The starting design is a helical minibinder of 91 residues, modelled against a bacterial glyoxalase.

Target sequence: MKKKFDKIDHIAIQVKNVKDSLNWYLKNFKCEEIYSDDTWAFLRFNNTKLALVTNIQHPPHFAILDKKINSNQKNVVKHRDNSISKYISDLDGNFIELIKYED

Starting design: QLMKEMEALLKEFEKAKDPLELFKKKKDQFKKFLKEAPDHFMLVASFFQLILKKLTKEEGEEFMKTLKKMADEDNKTLIDGLEKYMKRLHQ

Computed backbone of the complex, before any changes:
């Protein structure tokens, strides 16, 4: 039986200080820095990515890969890495990112 | 740019004796943030969640009533999510 499940692209958690938290994660886990600046950092793990964000930058959230979105749709955001995103909320007001990478 | 404006306003709300009066005084700035939301969704969402966390239940209900009147169709996801969030805060 082939299972077709959605893929979580990344999880984002809020941290007090990006640099301190980045260093803590790199020291405590086998993960790789993809990107960082003063407001956020992005870490690669085997099965997903972890974003470390300040509380004003983003609420806690996760992102689902969604191949169906495109830049012509309403309310699609283009990011610096050429990904595009669209947002939804669940029953409890958690915001979820739908993301697609375009090469 | 937008984040600096939001940080400054959040600091004002922390000090405000009457946060709803501050909100009324800053309506144009909040309308600007609503217009920026389609392009900066998570930043704007976080800002409004942080505001709601500083409000009482009654203040949050009035804030959301006014915010909904200011919002347009491009803000539907944001507004719906904020209302659900506020209910969780004050259950």
């Amino acid at each position: 039986m082939k299972k077709k499940f959605d893929k979580i692209d990344h999880i984002a958690i809020q941290v007090k200080n990006v640099k301190d938290s980045l260093n803590w994660y790199l020291k405590n886990f086998k993960c790789e820095e993809i990107y960082s600046d003063d407001t956020w950092a992005f870490l690669r793990f085997n099965n997903t990515k972890l974003a470390l964000v300040t509380n004003i930058q983003h609420p806690p959230h996760f992102a689902i890969l969604d191949k169906k979105i495109n830049s012509n749709q309403k309310n699609v955001v283009k990011h610096r890495d050429n990904s595009i995103s669209k947002y939804i909320s669940d029953l409890d007001g958690n915001f979820i990112e739908l993301i697609k990478y375009e090469d | 740019q937008l984040m600096k404006e939001m940080e400054a306003l959040l600091k004002e709300f922390e000090k405000a004796k009457d946060p709803l009066e501050l909100f009324k005084k800053k309506k144009d700035q909040f309308k600007k943030f609503l217009k920026e939301a389609p392009d900066h969704f998570m930043l704007v969402a976080s800002f409004f969640q942080l505001i709601l966390k500083k409000l009482t239940k009654e203040e949050g209900e009035e804030f959301m009533k006014t915010l909904k009147k200011m919002a347009d169709e491009d803000n539907k996801t944001l507004i719906d999510g904020l209302e659900k969030y506020m209910k969780r805060l004050h259950q």

Binder helix 3 lies across the target: F41 and A45 rest on target F95, M42 sits among target H58, P59, H61, Y87 and F95, and L43, S46 and L50 meet the loop around target I56, as do M3 and L10 from helix 1. On helix 5, D74 pairs with target K74, T77 contacts target I88, and K84 runs along target residues 89 to 93.

All structures and binding effects here are computed estimates, untested by experiment. Each design edits the binder and is compared with the reference, the best design so far.

How would you categorise D39E, L78N and G81L together: affinity-enhancing, affinity-reducing or neutral?

Result: Strongly affinity-reducing, by prediction. No reliable complex emerges. Originally, binder D39 grazes target V77, while L78 and G81 skirt target F95. Leucine may crowd the space glycine leaves, or asparagine may suit the aromatic surroundings poorly.

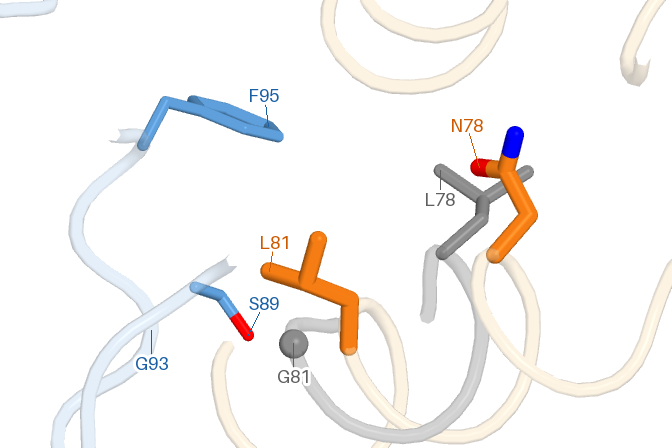
G81L and L78N near target S89, G93 and F95, with old side chains gray, new ones orange and target residues blue. Only one of the repeated predictions is pictured each time, with dashes for its possible hydrogen bonds; some don't hold up in repeat predictions, and the text doesn't count them.

If the reference acquires L50F and L78S, which way does binding move?

Result: Sharply downward, most likely. The model cannot place this binder with confidence. Binder L50 lay against target N55 and I56, where a ring may be too bulky. Position 78 again trades leucine for a polar residue, another possible cause.

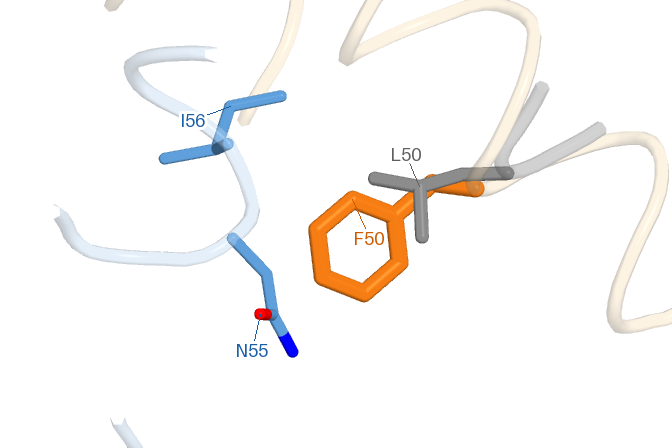
L50F beside target N55 and I56.

Do M6Y and L50I make the binder stick better?

Result: No, predicted binding stays roughly where it was. Isoleucine, the same size as leucine, keeps the contacts with target N55 and I56, while Y6 gives up a faint touch on I56. Elsewhere, binder M3 reaches target Q57 and binder K84 loses its hydrogen bond to target S89. The reference is unchanged.

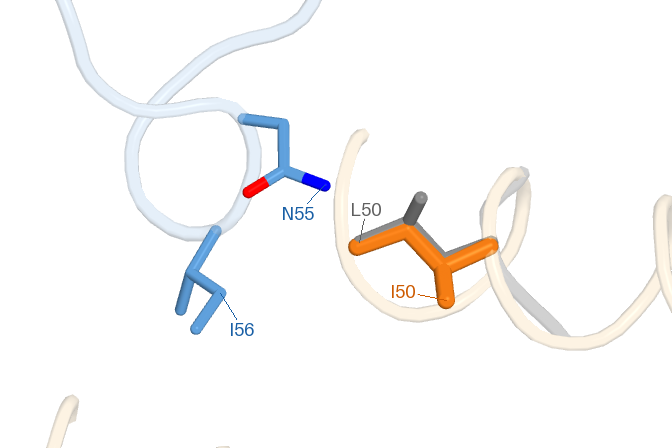
L50I beside target N55 and I56.

Do L10M, F41W and L43T strengthen the binder's hold?

Result: No, it is predicted to be far weaker. No dependable binding arrangement is found. Binder L10 and L43 covered target I56, and F41 met target Y87 and F95. Tryptophan may overfill that aromatic site, and threonine offers less hydrophobic surface, but their effects cannot be separated.

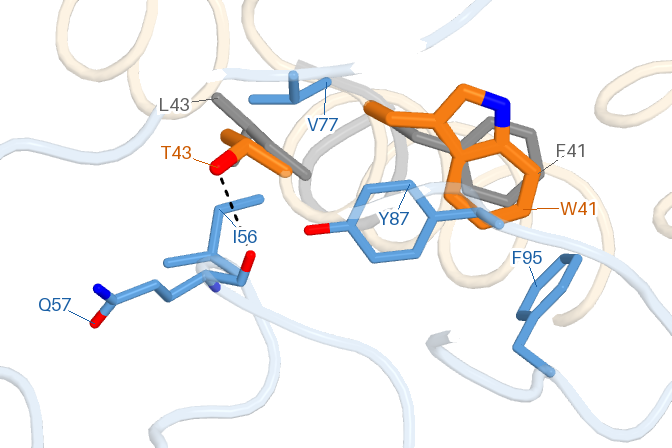
F41W and L43T with target I56, Q57, V77, Y87 and F95.

What is the binding outcome of A45S, D74A and D80P?

Result: A large predicted reduction. The binder's placement becomes uncertain, and each edit is a suspect. Serine puts a hydroxyl where alanine met target F95, A74 cannot form the salt bridge to target K74, and proline may distort helix 5 near target S89.

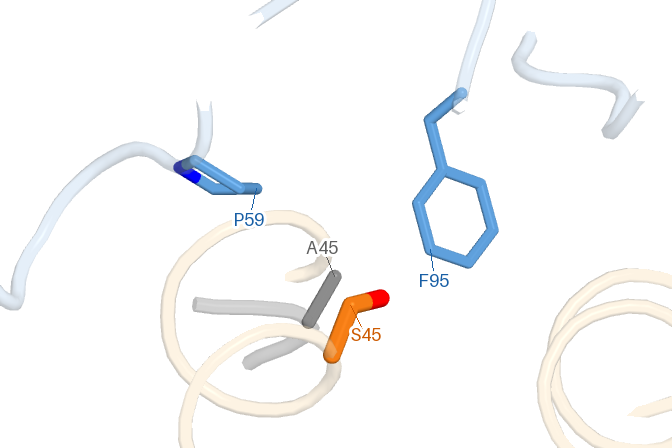
A45S near target P59 and F95.

Which category fits M3S, M42L and T77Y: enhancing, reducing or neutral?

Result: Affinity-reducing in the model. Binder L42 retains much of methionine's pocket but loses target F95. Binder S3 trades packing on target T39 and I56 for a hydrogen bond to Q57. Binder Y77 adds target Y87, and target S89 switches its hydrogen bonding from binder K84 to D80 and the G81 backbone. The lost hydrophobic contacts plausibly outweigh the gains.

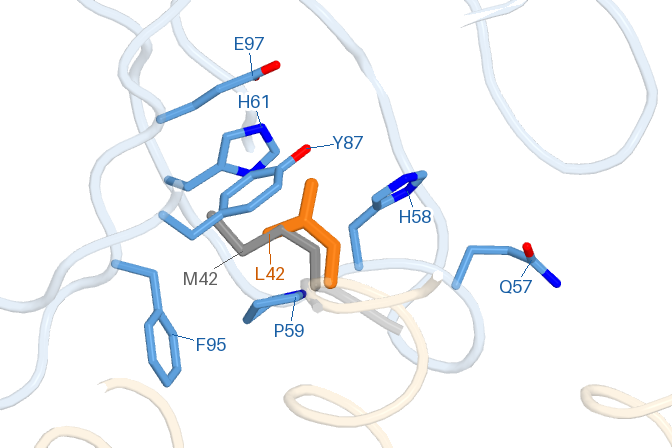
M42L among target H58, P59, H61, Y87 and F95.

Suppose the reference takes on D39E, T77V and K84N. Where does binding go?

Result: Upward, most likely. Valine replaces threonine's hydroxyl with a methyl, which may better suit the nonpolar target I88. Binder N84 keeps the hydrogen bond to the target D90 backbone and contacts with L91 and D92, releasing S89 and G93. Binder E39 still only grazes target V77. No single edit can be credited, and all three enter the reference.

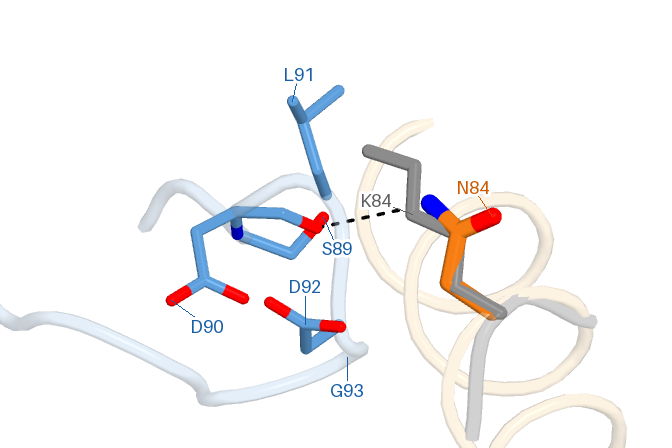
K84N along target S89, D90, L91, D92 and G93.

Would A45L and Y85M help the binder stick?

Result: No, modelled binding is much worse. No trustworthy complex forms. Binder A45 already touches target F95, so leucine may not fit. Binder Y85 only brushed target D92 and G93, though replacing it could also matter.

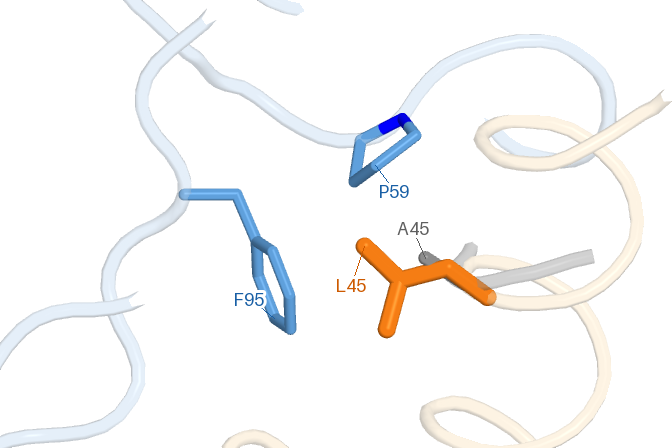
A45L near target P59 and F95.

Do F41L and M42W tighten the binder's grip?

Result: No, the predicted grip is far weaker. The model settles on no convincing orientation. Both original residues contact target Y87 and F95. Leucine removes a ring from that cluster, while rigid tryptophan may be too large for the pocket that flexible methionine fills.

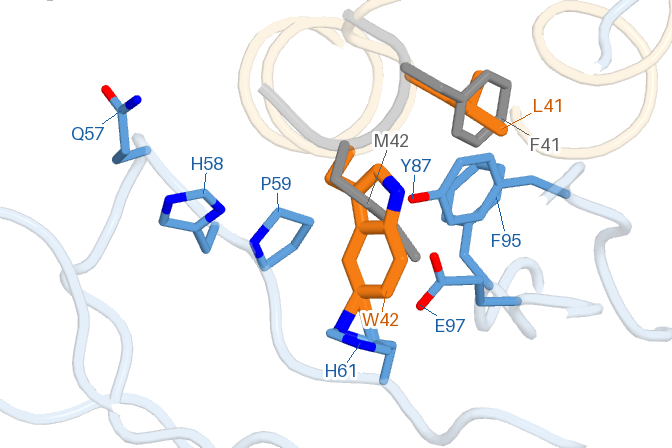
M42W and F41L with target H58, P59, H61, Y87 and F95.

What do E7A, M42F and N84K do to binding?

Result: They reduce it, by prediction. Binder F42 keeps methionine's partners and adds target E97, K84 regains target S89 and G93, and position 7 still skims target I56. However, binder L43 leaves I56 and binder D74 loses its salt bridge. The ring may shift the binder's seating, although undoing K84N could contribute.

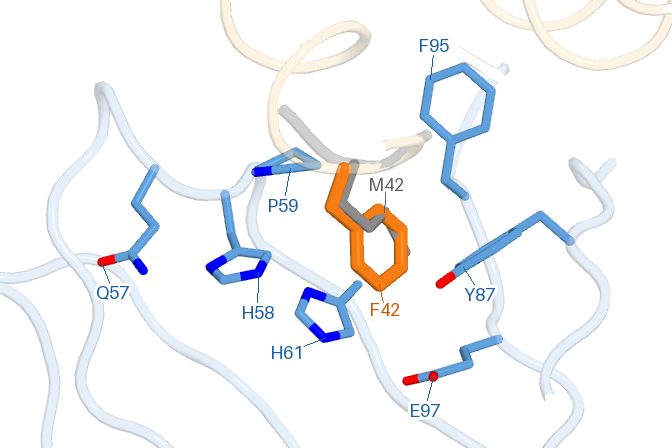
M42F among target H58, P59, H61, Y87, F95 and E97.

Would you class E39K, V77D and R88K as enhancing, reducing or neutral?

Result: Strongly affinity-reducing, as computed. The binder has no reliable docked position. Aspartate puts a charge where valine met target I88, a likely penalty. The other edits reverse a charge near target V77 and replace the arginine that hydrogen-bonded to target N94.

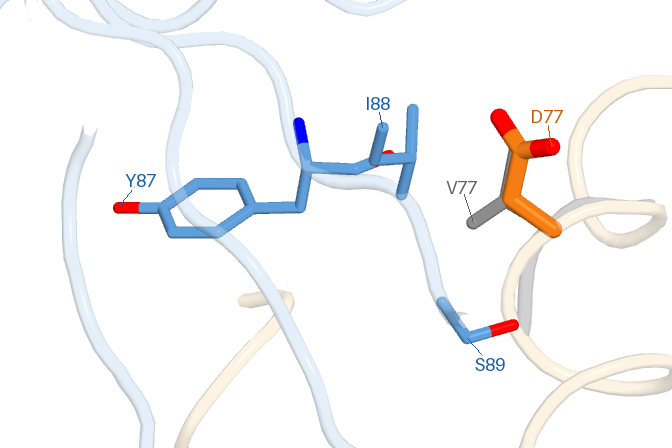
V77D beside target Y87, I88 and S89.

With F41Y and V77I added to the reference, which way does binding shift?

Result: Downward, most likely. Binder Y41 keeps target Y87 and F95, reaches I88 and hydrogen-bonds to S89, while binder I77 stays on I88. Despite further gains elsewhere, binder S46 loses target N55 and H58, and binder L50 loses target I56. New bonds at one site may come at the cost of fit along helix 3.

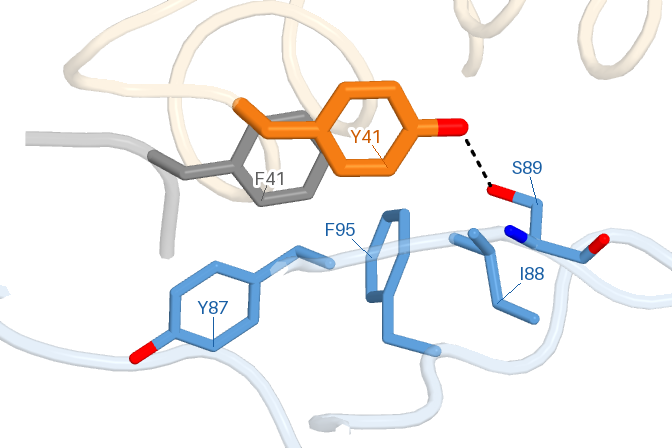
F41Y with target Y87, I88, S89 and F95.

Does the binder stick better with S46A, L50N and M64L?

Result: Yes, predicted binding improves. Binder N50 gives up leucine's packing but takes over the hydrogen bond to the target N55 backbone from S46. Helix-favoring A46 stays against target H58. Positions 43, 46 and 50 all release target I56, and binder L64 has no consistent target contact. The relocated bond may suit this loop better, though that is unproven. All three edits are carried forward.

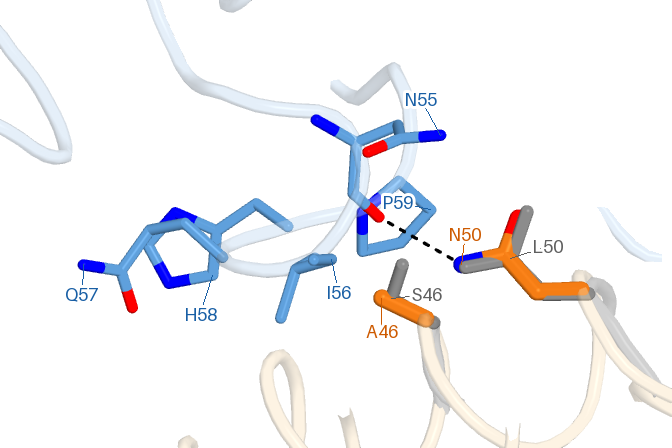
S46A and L50N along target N55, I56, Q57, H58 and P59.

Is the hold stronger with E7K, E39Y and A45R?

Result: No, it is expected to be far weaker. No credible complex is obtained. Arginine brings bulk and charge to where alanine met target F95, and every replacement of A45 so far has accompanied a steep drop. Reversing binder E7's charge beside target I56, or adding a ring near target V77, may also contribute.

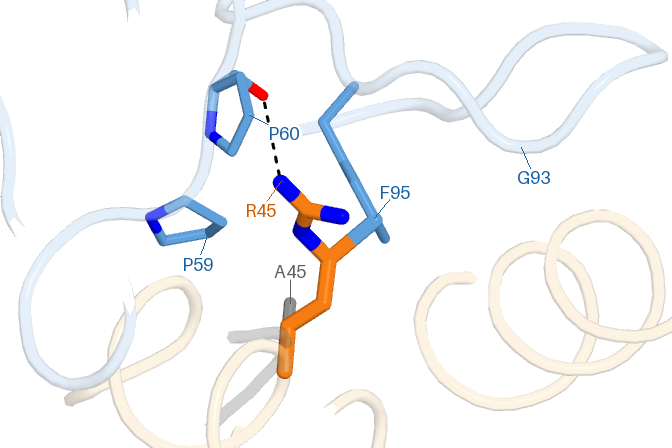
A45R near target P59, P60, G93 and F95.

What outcome follows from D80Q and R88F?

Result: A predicted reduction. Binder Q80, like the aspartate, hardly reaches target S89. Binder F88 presses against target D92, which arginine only skimmed. An uncharged ring is probably a poorer neighbor for this acidic residue than a positive side chain.

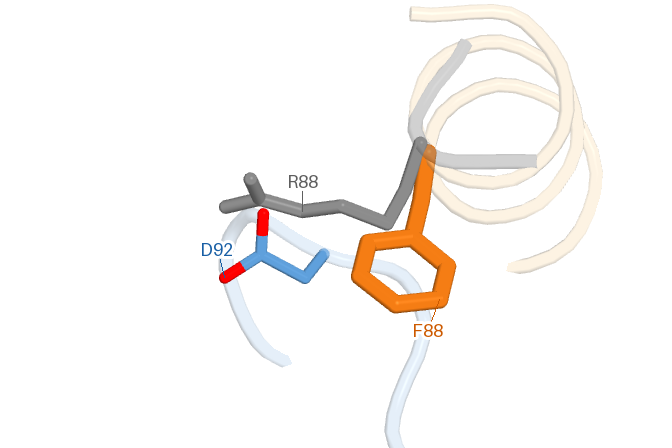
R88F beside target D92.

How would you categorise L43M with R88K?

Result: Affinity-enhancing, by prediction. Binder M43 exchanges leucine's packing on target Q57 for light touches across I56, Q57 and H58, and binder A46 gains target P59. Binder K88 preserves the positive charge near target D92. Flexible methionine may let helix 3 settle closer, but the contacts give only a partial explanation. Both edits join the reference.

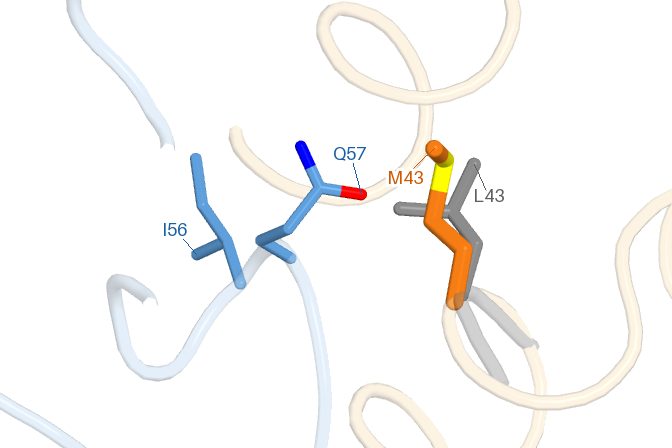
L43M beside target I56 and Q57.

If A46S and D74E are introduced, where does binding head?

Result: Downward, most likely. Binder S46 keeps target H58 and P59 and recovers its hydrogen bond to the N55 backbone. Binder E74, although still negative, loses the salt bridge to target K74 and merely brushes N75. That loss may be responsible, or serine may fit less well than alanine.

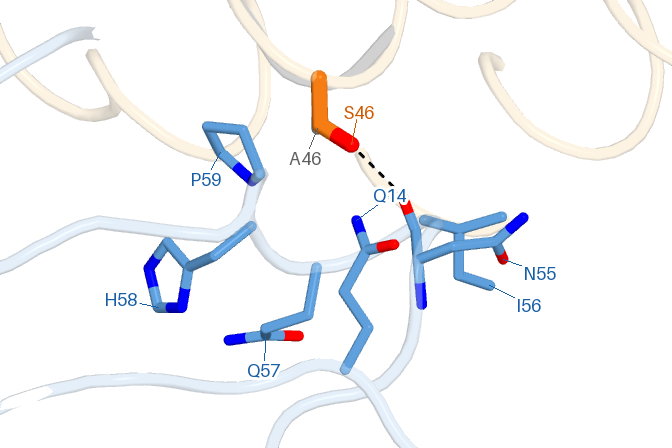
A46S with target N55, I56, Q57, H58 and P59.

Do Q29R and K88R make the binder stick better?

Result: No, modelled binding stays about level. Binder position 29 has no lasting target contact with either residue. Binder R88 hydrogen-bonds to target N94, whereas lysine grazed D92, without evident benefit. Either positive residue seems acceptable here, and the reference stays as it is.

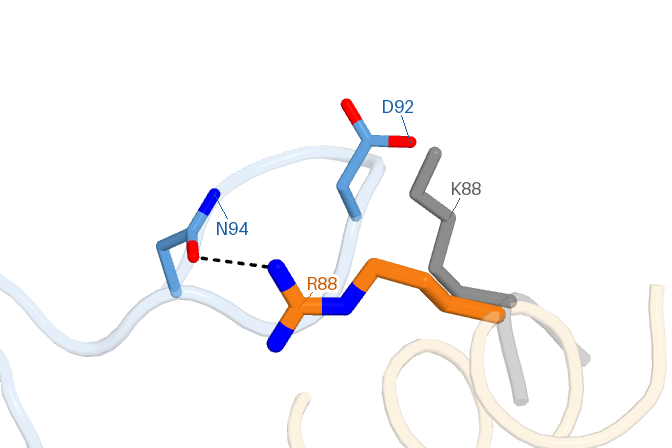
K88R near target D92 and N94.

The best design overall carries D39E, L43M, S46A, L50N, M64L, T77V, K84N and R88K. It has a confidently modelled interface and is predicted to bind far better than the start.

Final design: QLMKEMEALLKEFEKAKDPLELFKKKKDQFKKFLKEAPEHFMMVAAFFQNILKKLTKEEGEEFLKTLKKMADEDNKVLIDGLENYMKKLHQ

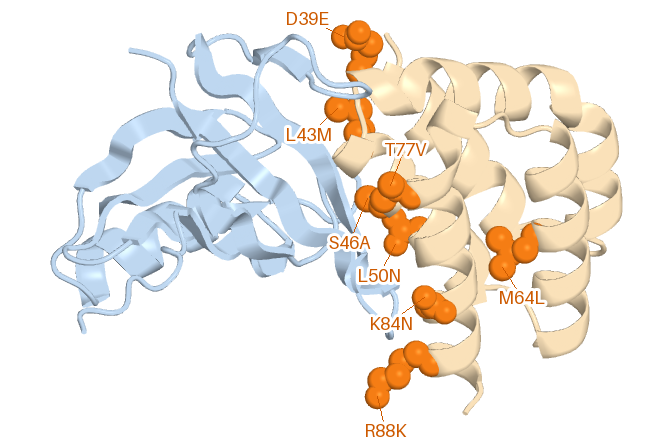
The final complex, with the target pale blue, the binder pale orange and side chains that differ from the start as orange spheres.

For this target, the predictions favor a close-fitting hydrophobic center on helix 3: phenylalanine at binder 41 against target Y87 and F95, methionine at 42 reaching those rings plus H58, P59 and H61, and alanine at 45 against F95. Binder L82 also contacts F95, while M3 and E7 cover target I56. Along that target loop, the favored combination is methionine at binder 43, alanine at 46 and asparagine at 50, which bonds to the N55 backbone.

On helix 5, the predictions favor aspartate at binder 74, joined by E73 in pairing with target K74; valine at 77 against target I88; asparagine at 84 for the target D90 backbone; and a positive residue at 88 near target D92.

They disfavor designs that replace binder 41, 42 or 45, put a charge at 77, make 78 polar, or introduce proline into helix 5, although these edits all came with others and share the blame. Extra hydrogen bonds or larger side chains offer no predicted advantage when existing packing or the salt bridge is lost along the way.